Reading a hookworm lectin's surface, side chain by side chain

Let's begin with an arginine. It sits in a loop of our target, a C-type lectin domain-containing protein from the hookworm Ancylostoma ceylanicum, and both helices of our 77-residue minibinder reach it. Every structure and every effect on binding I describe is a computed prediction, with nothing measured.

Here is the target: MILRQTAMCGTWPFLLIICFLFPANVTTINEHCQHRFSWWRRYRDSEYAVWCSSKTAEHGDAERKCRVYEGKLASIHSDEENKFVHGLVRQYARGQGYAWIGLRTRGHDWSWSDGTPFRYHHLANSQPHEPGYCVVVTRESEDWSGLRCYNSSVHAAVCKRKYNGTRGQDEK

And here is the starting binder: MKKEIKELSKILKKALKPLQKVRKELKKLLNEVKAEGPSPESIFLIEIIQKAIESIDNSIEKVEDIIEKLLDELEKQ

Computed backbone of the complex, before any changes:
Amino acid sequence: MILRQTAMCGTWPFLLIICFLFPANVTTINEHCQHRFSWWRRYRDSEYAVWCSSKTAEHGDAERKCRVYEGKLASIHSDEENKFVHGLVRQYARGQGYAWIGLRTRGHDWSWSDGTPFRYHHLANSQPHEPGYCVVVTRESEDWSGLRCYNSSVHAAVCKRKYNGTRGQDEK
Amino acid sequence: MKKEIKELSKILKKALKPLQKVRKELKKLLNEVKAEGPSPESIFLIEIIQKAIESIDNSIEKVEDIIEKLLDELEKQ
């Protein structure tokens, strides 16, 4: 089937009405978000979810969104956990490229927002030792990147909470 | 007032999953209409469904923001 959308817009009175009645302020949905919230997926003793939005979120906004869903921005403590988290980002944050995790500077040191010890990381070699940096996982690789915590180019976040077997039964 | 704030937060949280289910069904329908190829009718439906998805997304965000405020208030008390 050979259809040419531009020719259809120019020759169809109905298409002209659509073009006129739906001005540029009628935004297309950001196709990078398949879901606004992926809902919780279990990995070992924790659950993980991806929050995604057509609007950008600073790191603090992302933390608050995870809190709405009864979680915190994810900490990551092993290569296996990192690979699992990266898989979720690839599936649910498509085309966004970045998703916040719970790693941020506290003073000149890195610290997890959930309070777990910082020992494992997948940061690139030259990482900042300055306040005001936060960390994203990327869609393209299992590596992490430092960004300013107020960076307004991130659309997704990874949320984490402890697994509770009774919670899934209490969905109503 | 702590009890009422908790109850309101709980009521509002109940709305998040149904709204996201509606969003999912709208995205599924959008993909089906797009797969039919361009026509005056499909182009019209695509625009309307996209507007409906945007409205649902705005509602989800507003509910999330309200819950955030309620959770902040609970921490103060």

That arginine is the target's R36. The binder's first helix runs along its loop, while the second also meets a target helix carrying R64, K65, R67, V68 and Y69. Each step substitutes binder residues in the best design so far.

We start with Q20->N, which the prediction labels affinity-neutral. In the first helix, Q20 hydrogen-bonds to the target's F37 backbone and to Y69. The shorter asparagine keeps only the backbone bond, so the link to Y69 seems dispensable. The starting design stays.

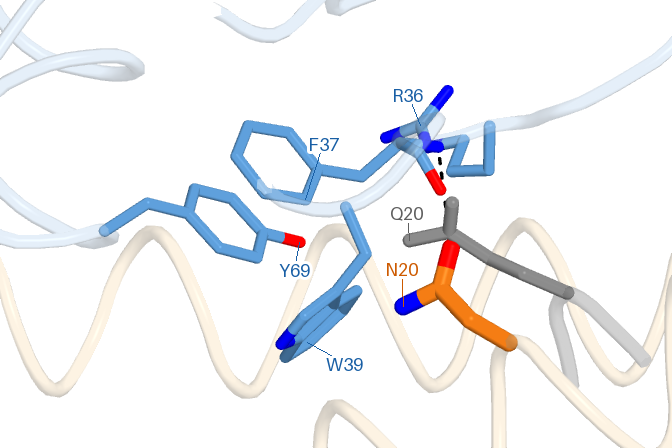
Q20->N near the target's R36, F37, W39 and Y69, with the old side chain gray, the new one orange and target residues blue. These views use one predicted model apiece and draw its polar contacts as dashes; the text follows the consensus of the predictions, so the two can differ.

Should the binder carry Q20->V instead, its predicted affinity holds about steady. Valine gives up both hydrogen bonds and rests against the target's F37, so a small nonpolar contact can apparently stand in for them. We keep glutamine.

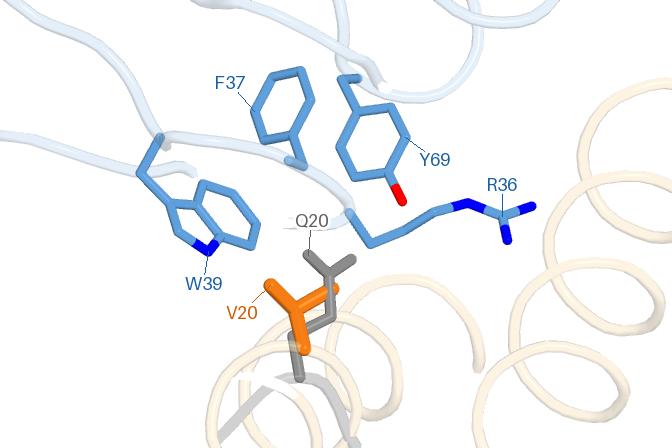
Q20->V with the target's R36, F37, W39 and Y69.

In the K17->E + I43->M + F44->Y + E61->Q variant, modelled binding is far weaker. Binder position 17 still touches the target's W39, position 43 moves from I18 to F22, and position 44 loses its faint contact with F22. Q61 trades a salt bridge with the target's K55 for a hydrogen bond to R36. We can't single out a cause, and we drop all four.

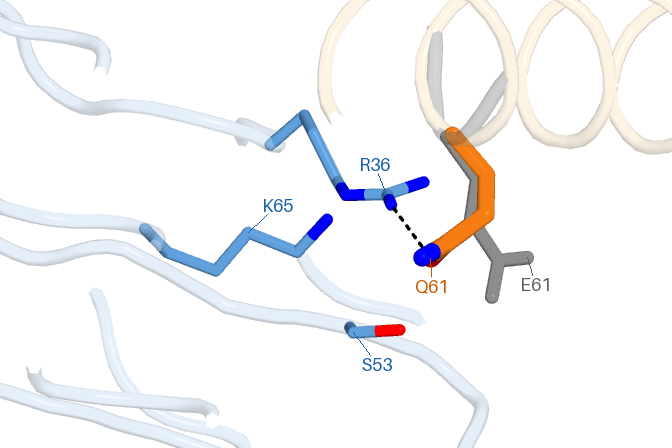
E61->Q with the target's R36, S53 and K65, the old binder laid onto the new pose.

Against the target, K13->R + Q20->N + K27->W + Q77->M makes for a better predicted binder. R13 keeps the salt bridge to the target's E70, and its guanidinium group adds hydrogen bonds to the backbone of R67 and V68. Where K27 only grazed the target's loop, the broad ring of W27 lies against I29, N30 and Q34. Nearby, the binder's N31 gains a hydrogen bond to Q34. N20 was neutral alone and M77 makes no lasting contact, so I suspect R13 or W27, though neither is isolated. All four go forward in the new best design so far.

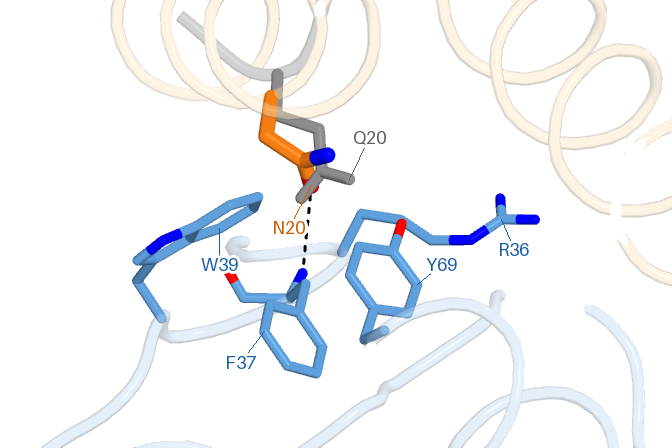
Q20->N with the target's R36, F37, W39 and Y69.

Within the binder, I56->T does little to alter computed affinity. Neither side chain at this second-helix position holds a contact with the target, which probably explains the indifference. Isoleucine stays.

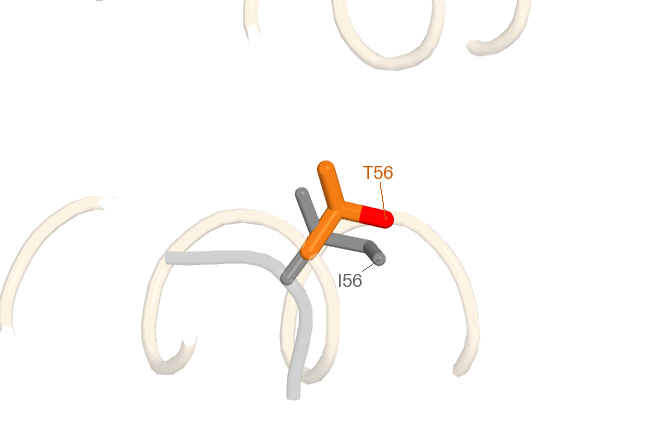
I56->T, with no target residue close enough to be drawn.

With E64->Y, the predicted interface is likely far worse than in the best design so far. Look at what the binder's E64 does: it forms salt bridges with the target's R36 and K65, hydrogen-bonds to W51 and Y69, and touches V68. A bulky, uncharged tyrosine is poorly suited to joining those positive side chains. The variant's placement on the target is too uncertain to describe, and we keep E64.

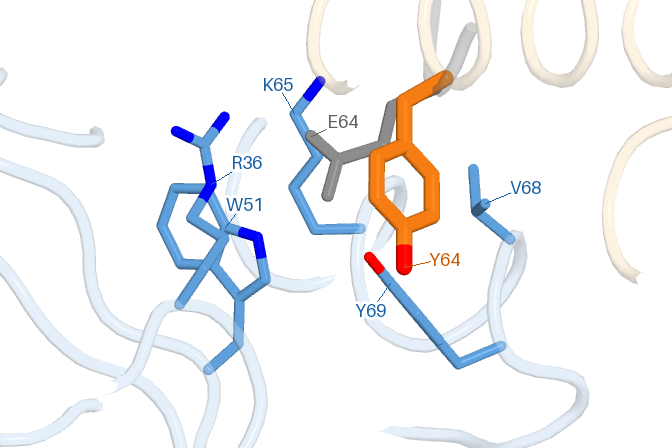
E64->Y laid onto the earlier design's pose, with the target's R36, W51, K65, V68 and Y69.

The prediction for R23->Y reads affinity-enhancing. The binder's R23 hydrogen-bonds to the backbone of the target's C33 and Q34 and lies against R36. Tyrosine keeps the C33 bond and spreads its ring across Q34, H35 and R36. Plausibly it both covers the loop better and removes a positive charge beside R36. Elsewhere, the binder's N20 gains a bond to Y69, and its I53 and E54 reach the target's I29 and T27. This becomes the best design so far.

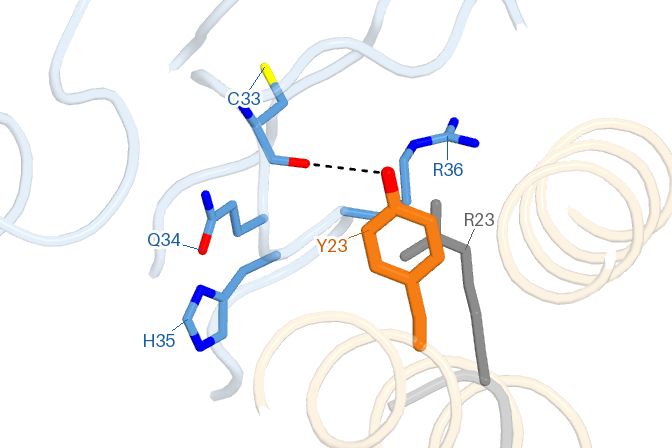
R23->Y with the target's C33, Q34, H35 and R36.

Give the binder Q50->H, and we expect its affinity to stay about level. Both side chains lean on the target's I29 from the second helix, and the binder's E54 slips off T27 at no evident cost. We keep Q50.

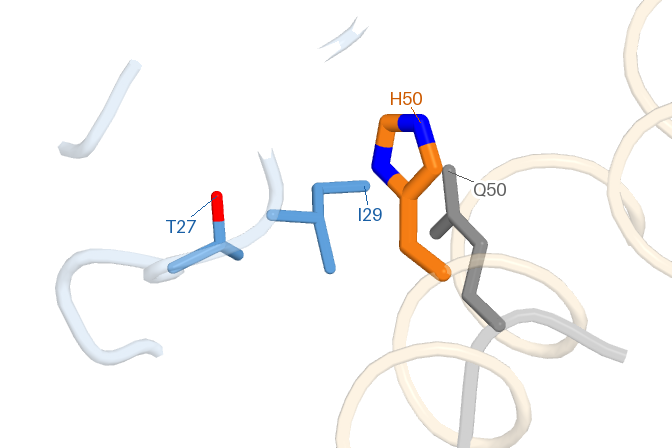
Q50->H with the target's T27 and I29.

For N20->D + P38->A + E47->Q + E64->F, the computed hold on the target is much weaker. F64 still touches the target's K65, V68 and Y69, but the salt bridges and hydrogen bonds are gone. D20 loses its hydrogen bonds too, A38 makes no steady contact, and Q47 only brushes the target. The tyrosine result points toward position 64, though D20 may contribute. None is kept.

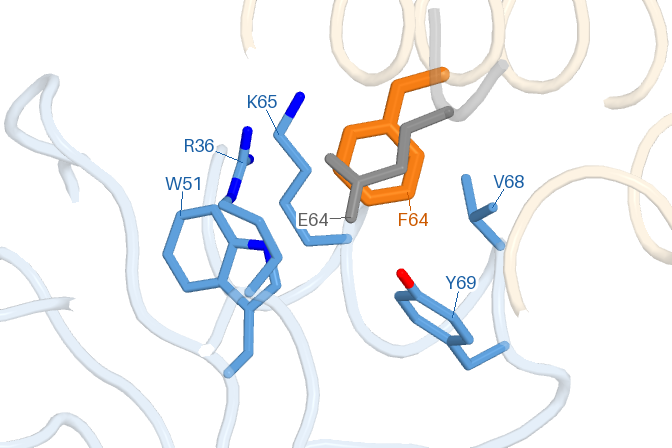
E64->F with the target's R36, W51, K65, V68 and Y69.

E47->P leaves us with an essentially unchanged binder, by prediction. Proline can disturb a helix, but no penalty shows here, and neither residue engages the target steadily. E47 remains.

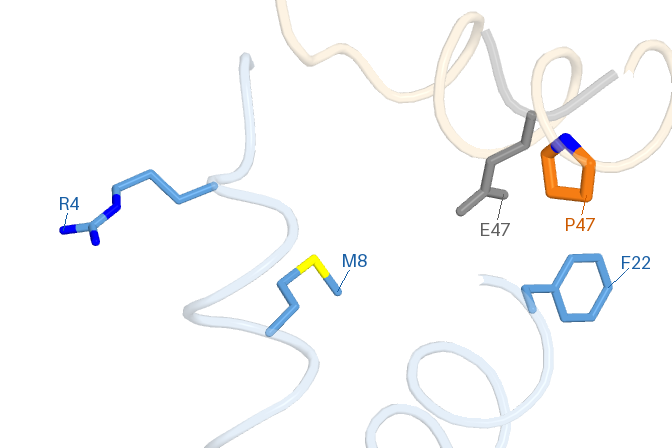
E47->P with the target's R4, M8 and F22.

Together, Q50->E + K51->Q + E54->V + I67->V hardly shift the modelled affinity. Binder positions 50, 54 and 67 still meet the target's I29, T27 and V68 respectively, and 51 stays out of contact. These simple touches seem to accept several side chains. We carry none forward.

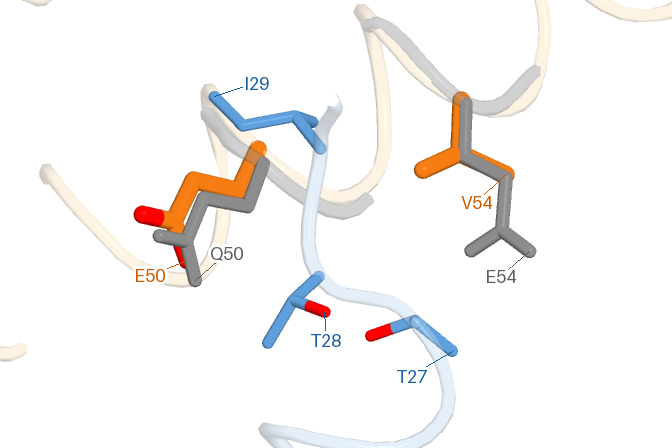
Q50->E and E54->V with the target's T27, T28 and I29.

For W27->Q + E47->Y + D57->Y + E64->M, expect a far poorer predicted interface. Q27 bonds to the target's C33 backbone but lets go of I29 and E31, while Y47 reaches F22. Y57 hydrogen-bonds to the target's S53 and S54, and M64 keeps only nonpolar contacts. Notice that both D57 and E64 had salt bridges to R36. The binder's E61 now forms one, apparently without making up for the losses. We set this variant aside.

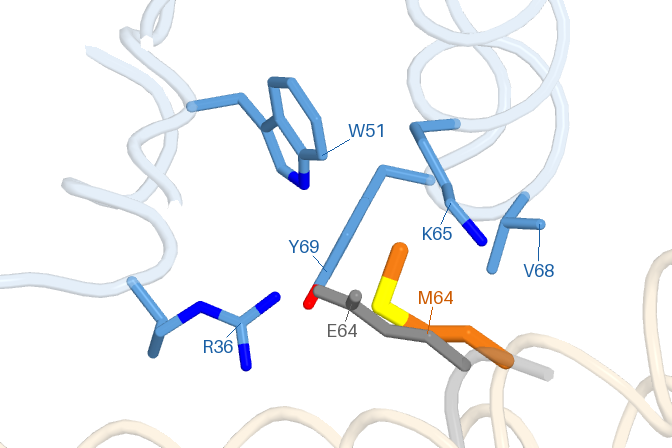
E64->M with the target's R36, W51, K65, V68 and Y69.

D65->V is computed to be roughly neutral for affinity. The binder loses a salt bridge to the target's K65, but its E64 and E68 still pair with that lysine, perhaps making D65 redundant. Its E61 also switches from K55 to R36, so the K55 bridge looks negotiable. D65 stays.

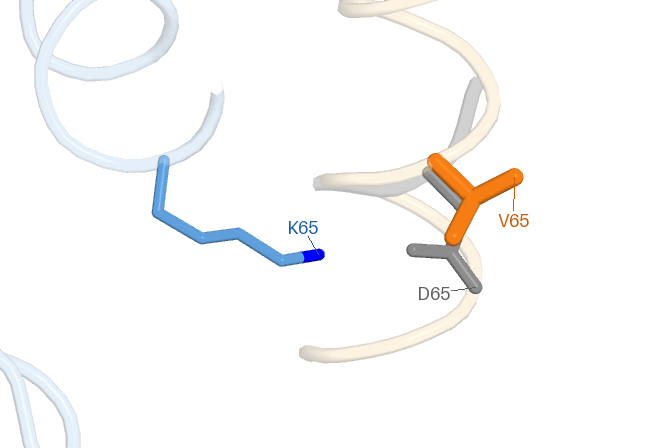
D65->V with the target's K65.

If the binder carries N20->W, its predicted affinity falls sharply. Tryptophan keeps its contacts with the target's F37 but loses W39 and the hydrogen bond to Y69. Valine lacked that bond too and was tolerated in the starting design, so I infer that the trouble is bulk. We keep asparagine.

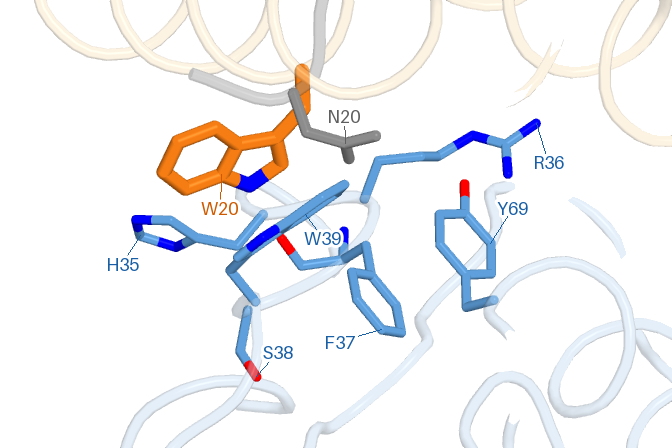
N20->W with the target's H35, R36, F37, S38, W39 and Y69.

The E75->S variant is modelled to bind about as strongly as the best design so far. Serine gives up the salt bridge to the target's R67. This pair sits at the end of the second helix, where exposure to water may make it worth little. E75 remains.

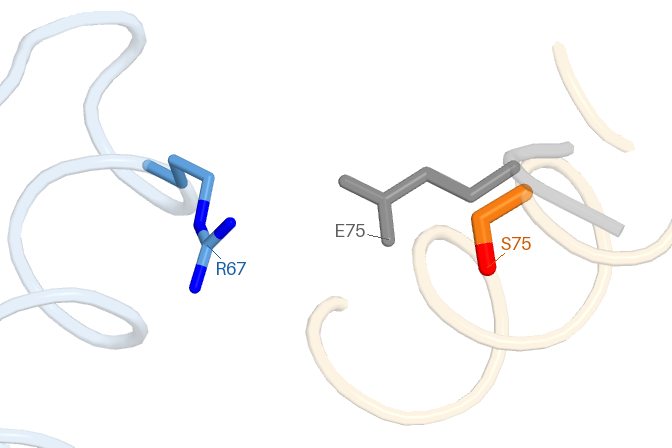
E75->S with the target's R67.

K17->M + L30->F + D57->H + E64->M makes for a much worse binder in the prediction. M17 still meets the target's W39, and F30 holds no contact. H57 hydrogen-bonds to R36 without the old salt bridge, and M64 again lacks glutamate's polar links. The whole binder shifts, and its Y23 loses the bond to the target's C33. Losing E64 is a likely contributor, and we discard the set.

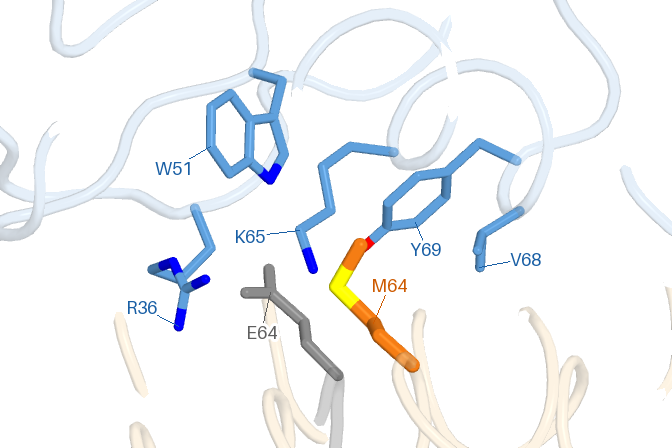
E64->M with the target's R36, W51, K65, V68 and Y69.

Making L16->I + E47->D + E64->G + E75->W greatly decreases predicted affinity. I16 adds the target's W39 to its Y69 contact, D47 reaches F22, and W75 loses R67. Glycine at 64 only skims V68. Since large, flexible and absent side chains there all accompany steep drops, the missing carboxylate looks more important than size. The binder's E61 bridges to R36 and K65, but evidently can't compensate. None goes forward.

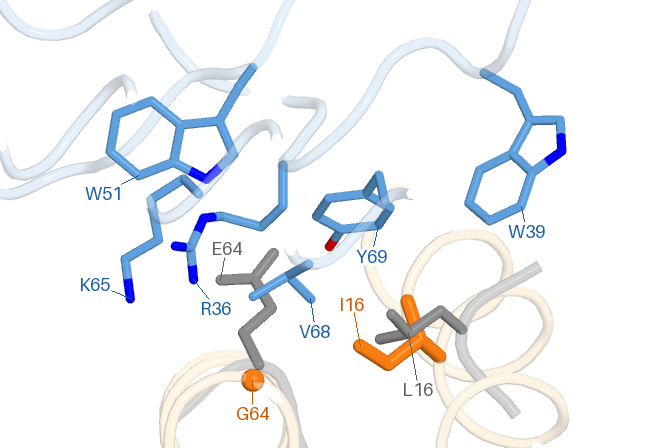
E64->G and L16->I with the target's R36, W39, W51, K65, V68 and Y69.

With L30->I + K34->P + I46->L + D57->N, the interface is predicted to be about equal to that of the best design so far. Binder positions 30, 34 and 46 have little or no target contact before or after. N57 replaces the salt bridge to the target's R36 with a hydrogen bond. So the charge at 57 appears optional, at least in this combination and with E64 present. We keep the earlier design.

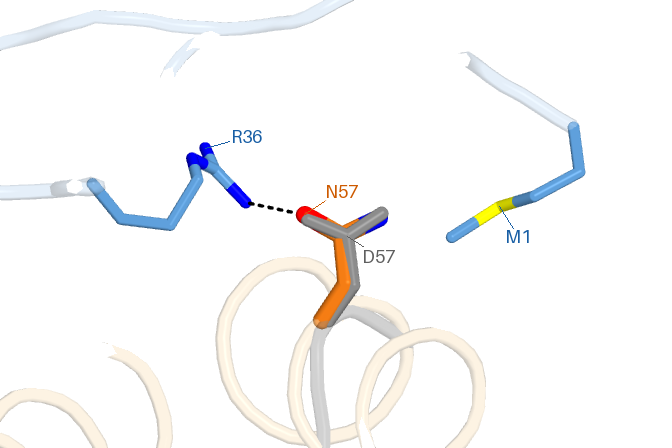
D57->N with the target's M1 and R36, the old binder laid onto the new pose.

Our overall best, then, carries K13->R + Q20->N + R23->Y + K27->W + Q77->M. It is predicted to bind far better than the start, with a confidently modelled interface.

Its sequence is: MKKEIKELSKILRKALKPLNKVYKELWKLLNEVKAEGPSPESIFLIEIIQKAIESIDNSIEKVEDIIEKLLDELEKM

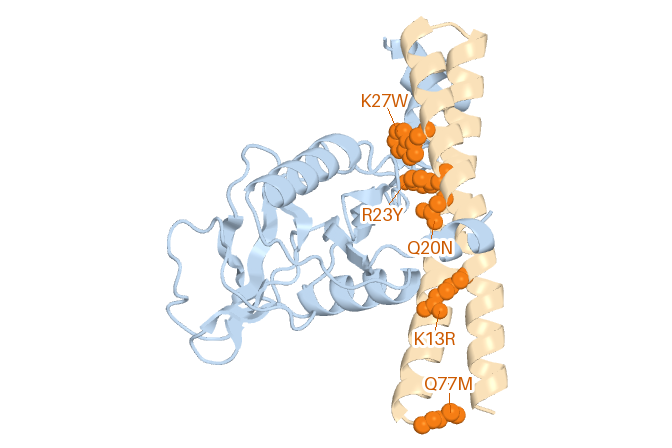
The final complex, target pale blue and binder pale orange, with side chains that differ from the start as orange spheres.

So what does this target want? Above all, the predictions favor glutamate at binder position 64, joining the target's R36, K65, W51 and Y69. They favor tyrosine at 23, laid across the loop from C33 to R36. Arginine at 13, by the target's E70, and tryptophan at 27, over I29 to Q34, are favored as part of a group, with their separate worth unknown. Position 20 suits a modest, uncharged side chain against F37, and 57 suits aspartate or perhaps asparagine beside R36.

There is more freedom at binder positions 47, 50, 56, 65 and 75. What the predictions warn against is a bulky ring like tryptophan at 20, and trading the glutamate at 64 for an aromatic, a methionine or a glycine.